Student: This site on thioredoxin from Enterobacterales mixes greasy side chains with charged ones and stretches of loop backbone. How can a nanobody cover such a surface without stranding polar groups away from water?

The target sequence: MLDHYTVALEQWKGKQVYLNFWSASCGGCLAEMAALDKLSQQYPQDIVVVAINTDPQQVDISPLLAQRNISYPVIRDQLGITQERYQVIGTPTSFMIDRNGKVTELHQGARNEKDLTLLFQQWATGA

The starting nanobody: DVQLVESGGGLVQPGGSLRLSCAASESISNYAIMAWYRQGPGEQRELVAVIILDLPGIYADSVKGRFTISRDNAKNMVYLLMSNLRPEDTAVYYCNRFYRDPWGQGTQVTVSS

Predicted starting complex, target first:
Amino acid sequence: MLDHYTVALEQWKGKQVYLNFWSASCGGCLAEMAALDKLSQQYPQDIVVVAINTDPQQVDISPLLAQRNISYPVIRDQLGITQERYQVIGTPTSFMIDRNGKVTELHQGARNEKDLTLLFQQWATGA
Amino acid sequence: DVQLVESGGGLVQPGGSLRLSCAASESISNYAIMAWYRQGPGEQRELVAVIILDLPGIYADSVKGRFTISRDNAKNMVYLLMSNLRPEDTAVYYCNRFYRDPWGQGTQVTVSS
């Protein structure tokens, strides 16, 4: 069962979605968090960041998210069903989903803040 | 581009169940996000349930615990299982990928004694 962090469904209407698979033991994932949170707040009308946590059920991720002041929604894939089906074999892995709900890019690995910033800037202006 | 055909609606008593189906004209595996919407008489169309990839659904508060969204990419289908139906659930139900025209004709659900 996914943990249901509060997600207002209307916030997703008409937006592009950056879907990010991550785990608490993934250094590259943790290094991206601040930039993703900052960028999600810079483009609130264009992009929503949604994170899928891949840690086992017994790992409590709530303190980590609170300590880092993460504001974007985080959903848990505790059973690993989506990871297996979409062959997400490493973290971070991200999907860029356009305003039509269609995956336009799959990226494996971390991006540094400079690259994430350029990516979001270009993506927000190219609807 | 994609055509979506909703079915499975009907007249049902309060407390009853229905399963809505959505057949797609192209592979739904191209769409990470699929959703069900509903529109009651004189109301705006509202988002009811969202499914992202194969993750368990995300639901409007009014239907949590009663409705289940699912998808079968192999059969090119999206489903909405509705249980413990109430008169307030009466509406035309639509599936769609992100409020994109054109919408399908929808399927009518009527919950009344």

Tutor: That depends on the size and chemistry of each side chain. All structures and binding effects here are computed predictions, not measurements. Numbering is sequential along each chain, with no antibody scheme.

Student: What happens when the binder takes Leu55Phe in CDR2 and Phe98Leu in CDR3?

Tutor: Predicted affinity falls. The binder's Leu55 starts against the target's Ile52, Asp77 and Thr82, while its Phe98 only grazes Trp12, Lys15 and Arg99. The variant cannot be placed reliably, so its contacts are unknown. A ring at 55 may be too bulky, but either mutation could be responsible. The start remains the running best.

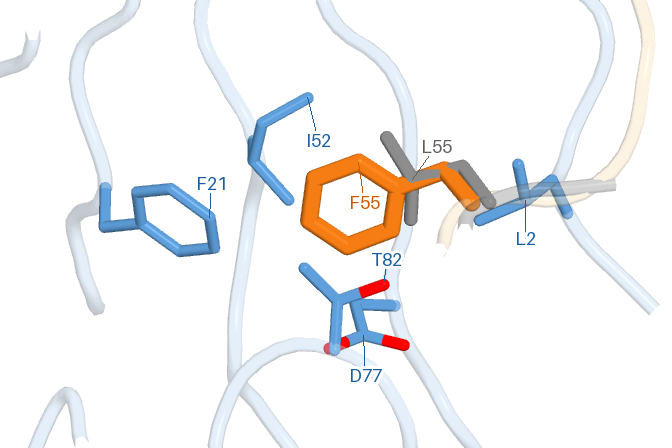
Leu55Phe overlaid on the earlier pose near target Phe21, Ile52 and Thr82, with the old side chain gray, the new one orange and target residues blue. Here and below, any dashes link polar atoms that lie close in one sampled model; a bond that most other predictions lack is treated as absent in the text.

Student: And Phe98Glu alone?

Tutor: It is expected to reduce affinity, and is dropped. With the target's Lys15 and Arg99 nearby, an acid might seem suitable, yet no dependable pose emerges. Perhaps the carboxylate is too costly to strip of water beside the loop's backbone carbonyls.

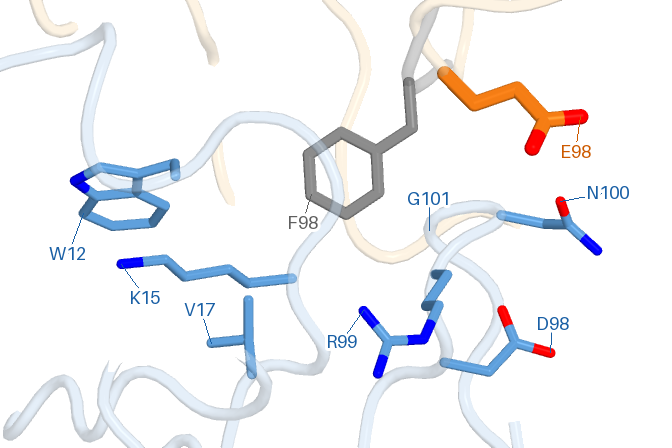
Phe98Glu overlaid on the earlier pose, near target Trp12, Lys15 and Arg99.

Student: What about Ile52Val, Leu55Phe and Tyr59Arg, all in CDR2?

Tutor: This is a poorer predicted binder, so the start stays. The binder's Ile52 rests on the target's Trp12 and Leu19, and its Tyr59 just brushes Leu9. Trimming 52 while enlarging 55 could spoil the hydrophobic fit, but the pose is uncertain and the effects cannot be separated.

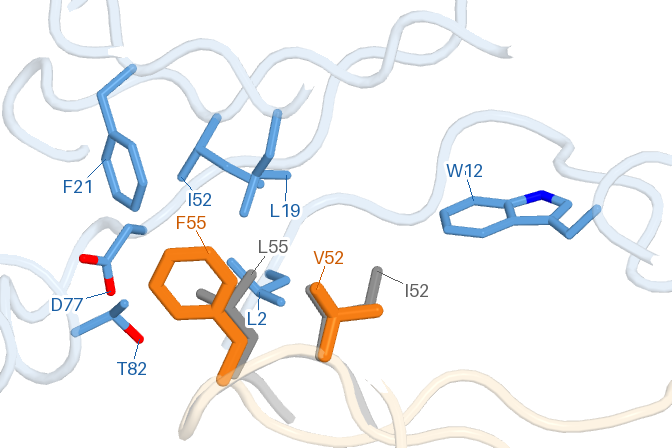
Leu55Phe and Ile52Val overlaid on the earlier pose, near target Trp12, Leu19 and Thr82.

Student: How do Leu55Ile and Phe98Gln fare?

Tutor: Predicted affinity rises, making this the running best. Ile55 still meets the target's Ile52 and Thr82, trades Asp77 for the greasier Ile75, and adds a backbone hydrogen bond to Thr82. Where phenylalanine made only light contact, Gln98 hydrogen-bonds to the backbone of the target's Lys15 and Gly101. Both changes look chemically sensible, though this step cannot divide the credit.

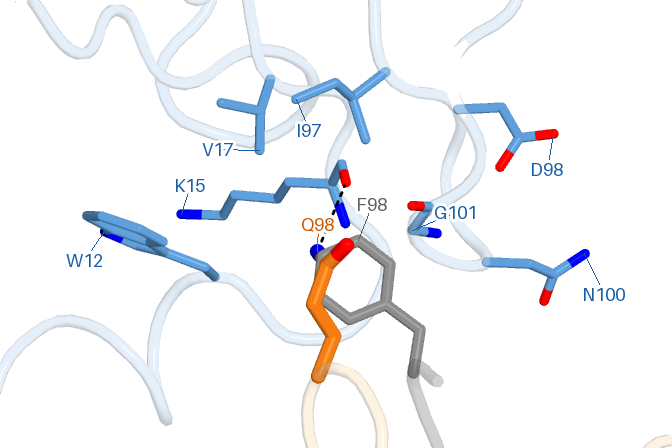
Phe98Gln among target Trp12, Lys15 and Gly101.

Student: What do Val50Gln, Leu53Pro and Gln98Glu do?

Tutor: They are expected to reduce affinity sharply, and are discarded. In CDR2, Val50 lies against the target's Leu9, and Leu53 against Leu19, Phe21, Thr82 and Tyr86. The variant has no trustworthy placement, and each mutation is suspect: glutamine brings polarity to a greasy contact, proline constrains the backbone, and glutamate cannot donate hydrogen bonds as the amide does.

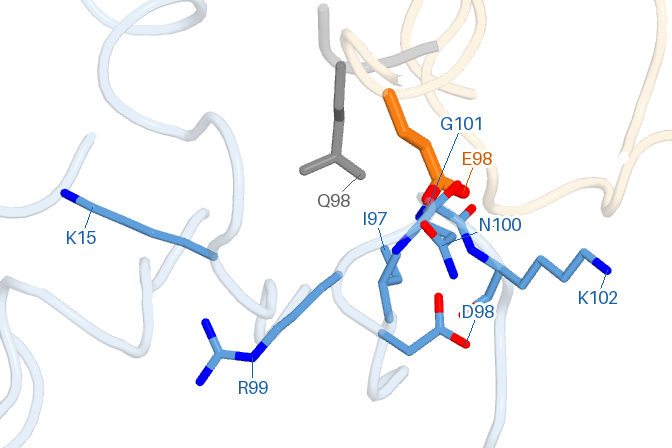
Gln98Glu overlaid on the earlier pose, near target Lys15, Arg99 and Gly101.

Student: And Val50Ile by itself?

Tutor: That gives a better predicted binder and a new running best. The side chain shifts its contact from the target's Leu9 to Trp12, which the binder's Ile33 releases. Ile33 gains a backbone hydrogen bond with the target's Gly101, and framework residues Tyr37 and Arg45 engage its Lys13. The extra carbon seems to reach the tryptophan and let the whole interface settle.

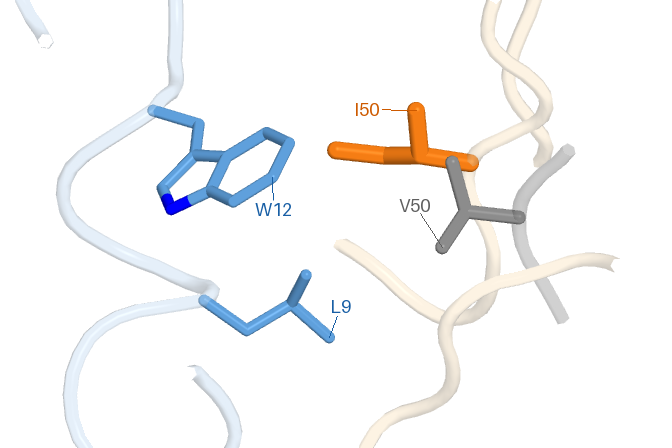
Val50Ile beside target Leu9 and Trp12.

Student: What follows from Leu53Gly with Asp54Gly?

Tutor: Predicted affinity falls steeply, and the running best stands. Besides the hydrophobic contacts of Leu53, this removes the salt bridge from Asp54 to the target's Arg85 and its hydrogen bond to Tyr86, both in a helix. Glycines can replace none of that and probably loosen CDR2. The pose is unresolved, and neither loss can be weighed alone.

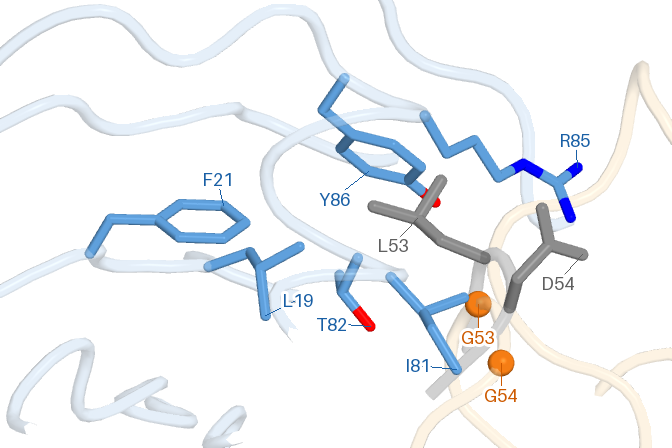
Leu53Gly and Asp54Gly with target Leu19, Phe21, Arg85 and Tyr86.

Student: How about Asn30Thr in CDR1, Ile58Val in CDR2 and Arg100Lys in CDR3?

Tutor: Together they are expected to enhance affinity, and all enter the running best. Thr30 skims the target's Gly101 and Lys102, as asparagine does. Val58 keeps isoleucine's contacts with Tyr5, Leu9, Trp12 and Ile75, while Lys100 sits more loosely than arginine against the target's Arg99. The binder's Ile33 now also leans on Gly101, but these small shifts do not clearly explain the gain.

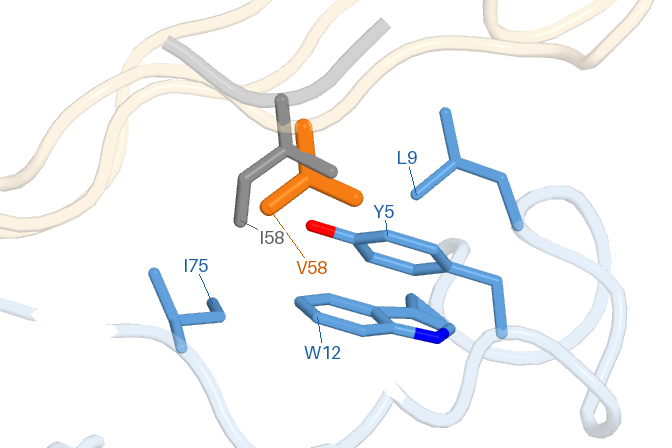
Ile58Val among target Tyr5, Leu9, Trp12 and Ile75.

Student: What does Ile52Ser do to the binder?

Tutor: It makes a much poorer predicted binder and is not kept. Isoleucine spans the target's helical Trp12 and strand residue Leu19. A small hydroxyl side chain would presumably leave a gap between these nonpolar surfaces, although the variant's placement is too uncertain to show it.

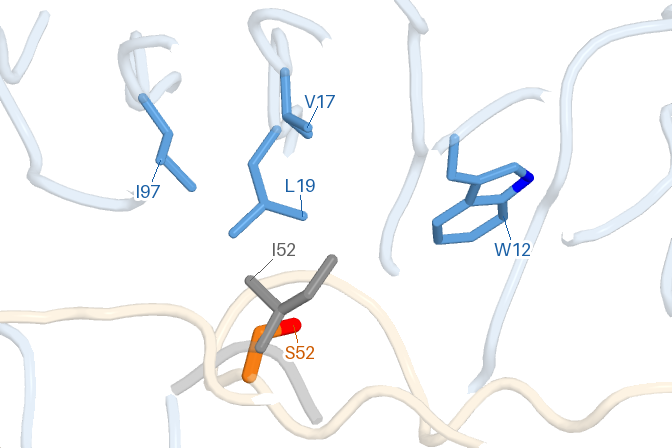
Ile52Ser overlaid on the earlier pose, near target Trp12 and Leu19.

Student: And Tyr31Phe and Ala32Val in CDR1, with Pro56Glu in CDR2?

Tutor: Predicted affinity drops a long way, so these are set aside. Tyr31 lies along the target's Lys102, and Ala32 tucks against Ile97 while bonding backbone to backbone with Gly101. Pro56 hardly reaches the target's Ile75 and Arg76. Valine might crowd that close backbone pairing, or losing proline might reshape CDR2, but no credible pose is available to decide.

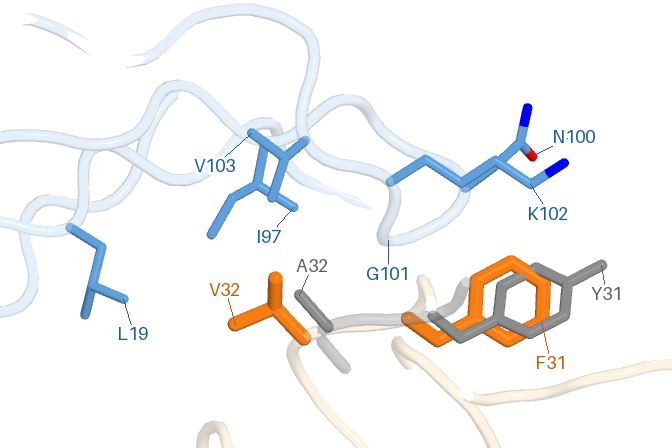
Ala32Val and Tyr31Phe with target Ile97, Gly101 and Lys102.

Student: What comes of Ile33Lys, Leu53Ser and Tyr99Thr?

Tutor: A large fall in predicted affinity leaves the running best unchanged. Ile33 in CDR1 covers the target's Val17 and Ile97, Leu53 covers Leu19, and Tyr99 in CDR3 lies against Lys13. Charged or small polar replacements plausibly suit these contacts badly. The model cannot settle on a pose, and no single mutation can be blamed.

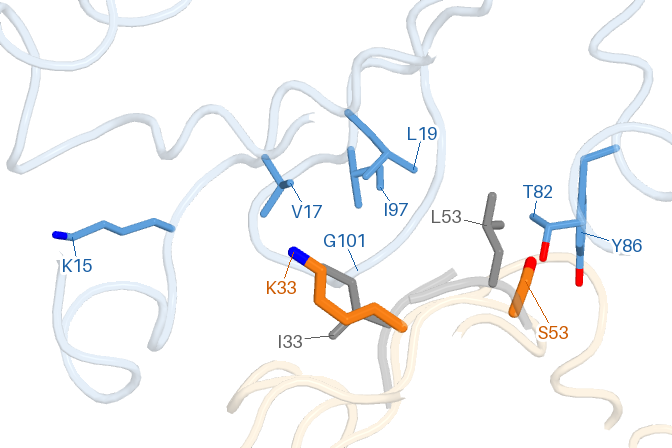
Ile33Lys and Leu53Ser overlaid on the earlier pose, near target Val17, Leu19 and Ile97.

Student: What about Gln98Leu?

Tutor: It is expected to reduce affinity greatly, and glutamine stays. In the running best, Gln98 hydrogen-bonds to the backbone of the target's Trp12 and Lys15. Leucine is similar in size but only skirts Trp12, Arg99 and Asn100. The binder's framework also loses backbone hydrogen bonds to the target's Lys13 and Glu10, and new contacts elsewhere do not compensate. With position 98 changed alone, this suggests that the amide itself matters.

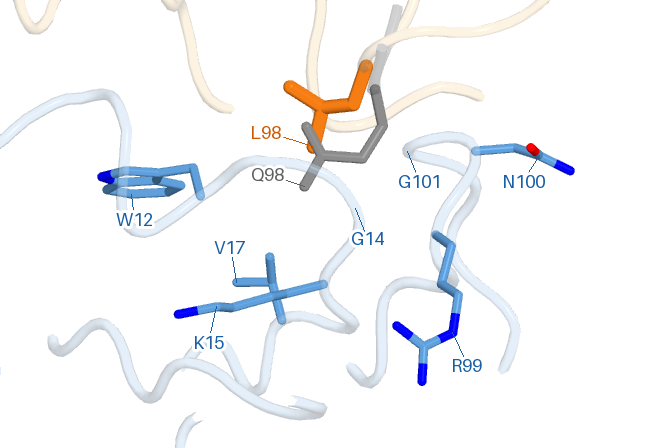
Gln98Leu among target Trp12, Lys15 and Arg99.

Student: How does the binder take Ile52Phe?

Tutor: Predicted affinity falls, so it is not carried forward. The ring keeps the target's Trp12 and Leu19 and also reaches its Val50 and Ile75. However, the binder's Ile33 loses its hold on Gly101, and Arg45 its hydrogen bond to Lys13. The bulk may improve local packing at the cost of the wider fit.

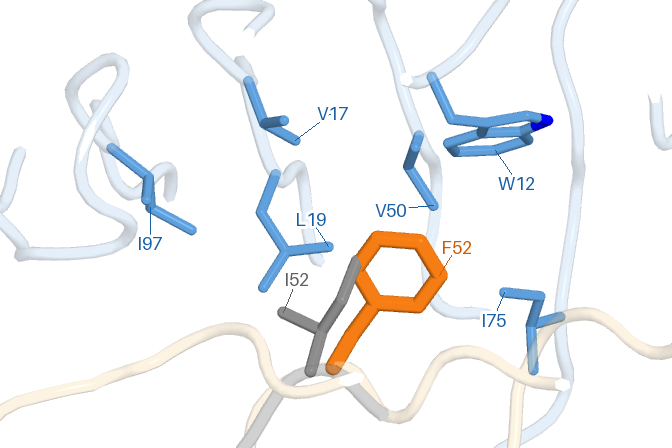
Ile52Phe among target Trp12, Leu19, Val50 and Ile75.

Student: And Ile52Val on its own?

Tutor: This is a far poorer predicted binder, and isoleucine remains. Valine retains the target's Leu19 but loses Trp12, and the same links from Ile33 and Arg45 disappear. Taken with serine and phenylalanine, this implies that the position needs enough length to reach the tryptophan, and that too little costs more than too much.

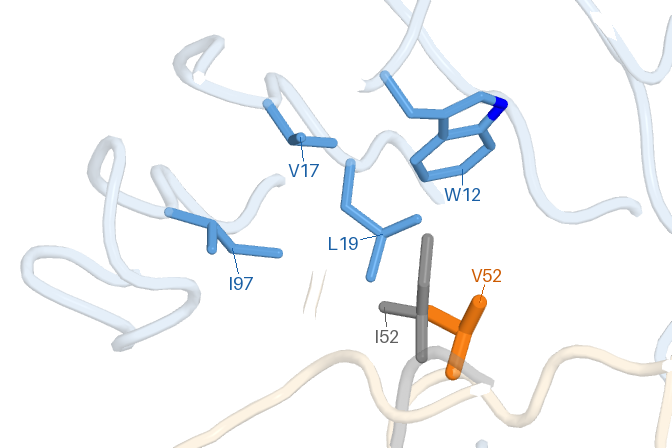
Ile52Val near target Trp12 and Leu19.

Student: What happens with Tyr31Leu, Ile33Val and Tyr99Ala?

Tutor: Predicted affinity declines sharply, and the running best holds. The binder gives up the rings that lie against the target's Lys102 and Lys13, and shortens the side chain covering Val17 and Ile97. Lost nonpolar contact is a reasonable guess, but the binding geometry is undetermined and the mutations are not tested separately.

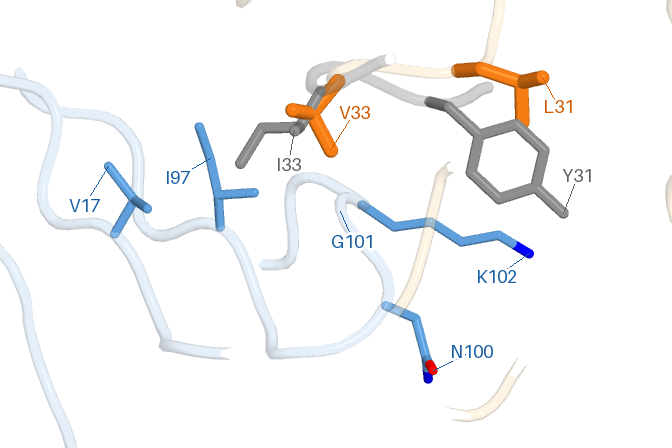
Ile33Val and Tyr31Leu overlaid on the earlier pose, near target Val17, Ile97 and Lys102.

Student: And Thr30Asn with Gln98Phe, which restore starting residues?

Tutor: The pair is expected to reduce affinity substantially and is rejected. Position 30 stays peripheral with either residue. Phe98 rests against the target's Trp12 and Lys13 but cannot make glutamine's hydrogen bonds, and the binder's Ile33 lets go of Ile97 and Gly101. The leucine result makes position 98 the likelier cause, though this step does not isolate it.

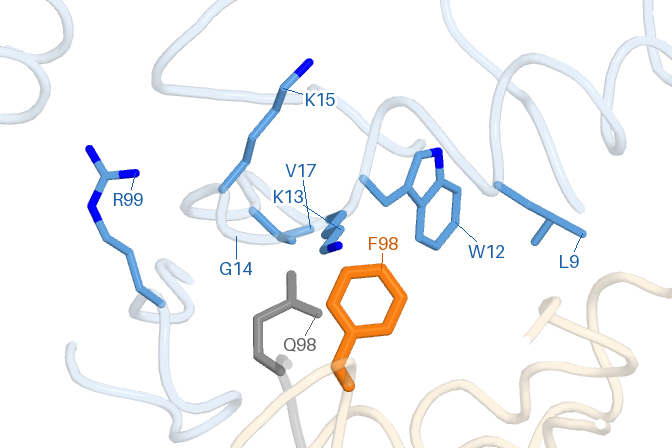
Gln98Phe among target Trp12, Lys13 and Lys15.

Student: What does Ile55Ser do?

Tutor: It yields a much poorer predicted binder and is dropped. Ile55 nestles among the target's Leu19, Ile52, Ile75 and Thr82. Serine makes a backbone hydrogen bond to Thr82 but none of that packing, and the links from the binder's Ile33 to Gly101 and Arg45 to Lys13 vanish. Filling this hydrophobic hollow appears to matter more than the hydrogen bond.

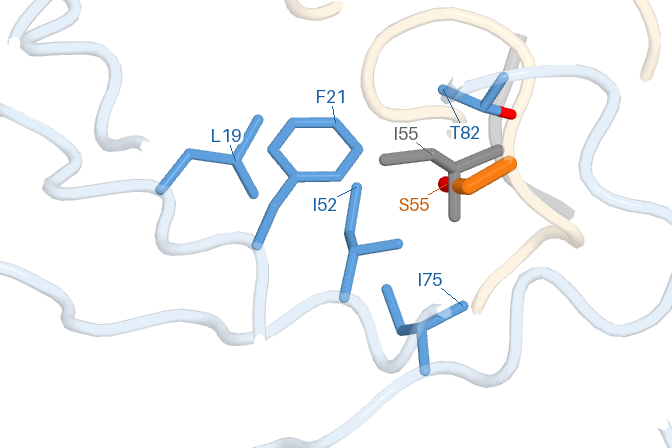
Ile55Ser near target Leu19, Ile52, Ile75 and Thr82.

Student: Which design comes out best overall?

Tutor: The one carrying Asn30Thr, Val50Ile, Leu55Ile, Ile58Val, Phe98Gln and Arg100Lys. Its predicted affinity is far above that of the start, and its interface is modelled with confidence.

Its sequence: DVQLVESGGGLVQPGGSLRLSCAASESISTYAIMAWYRQGPGEQRELVAIIILDIPGVYADSVKGRFTISRDNAKNMVYLLMSNLRPEDTAVYYCNRQYKDPWGQGTQVTVSS

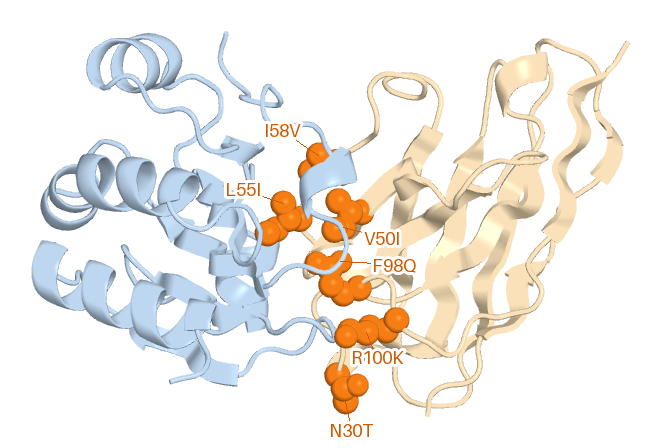
The whole final complex, with the target pale blue, the binder pale orange and side chains that differ from the start as orange spheres.

Student: So what does this target want from a binder?

Tutor: The predictions favor closely sized aliphatic side chains in CDR2: isoleucine at 50 and 52 against the target's Trp12, and at 55 against its hydrophobic strand residues, with Val58 alongside. At 98 they favor glutamine, whose neutral amide can bond to the target's backbone.

They also support keeping the binder's Leu53 on Leu19, Asp54 paired with Arg85, Ala32 and Ile33 against Ile97 and Gly101, and Tyr31 and Tyr99 along the target's lysines, although these are only changed in groups. They argue against shrinking or enlarging 52, serine at 55, and an acid or a hydrophobe at 98. Phenylalanine at 55 and glycine or proline at 53 also look unfavorable, with less certainty because other mutations accompany them.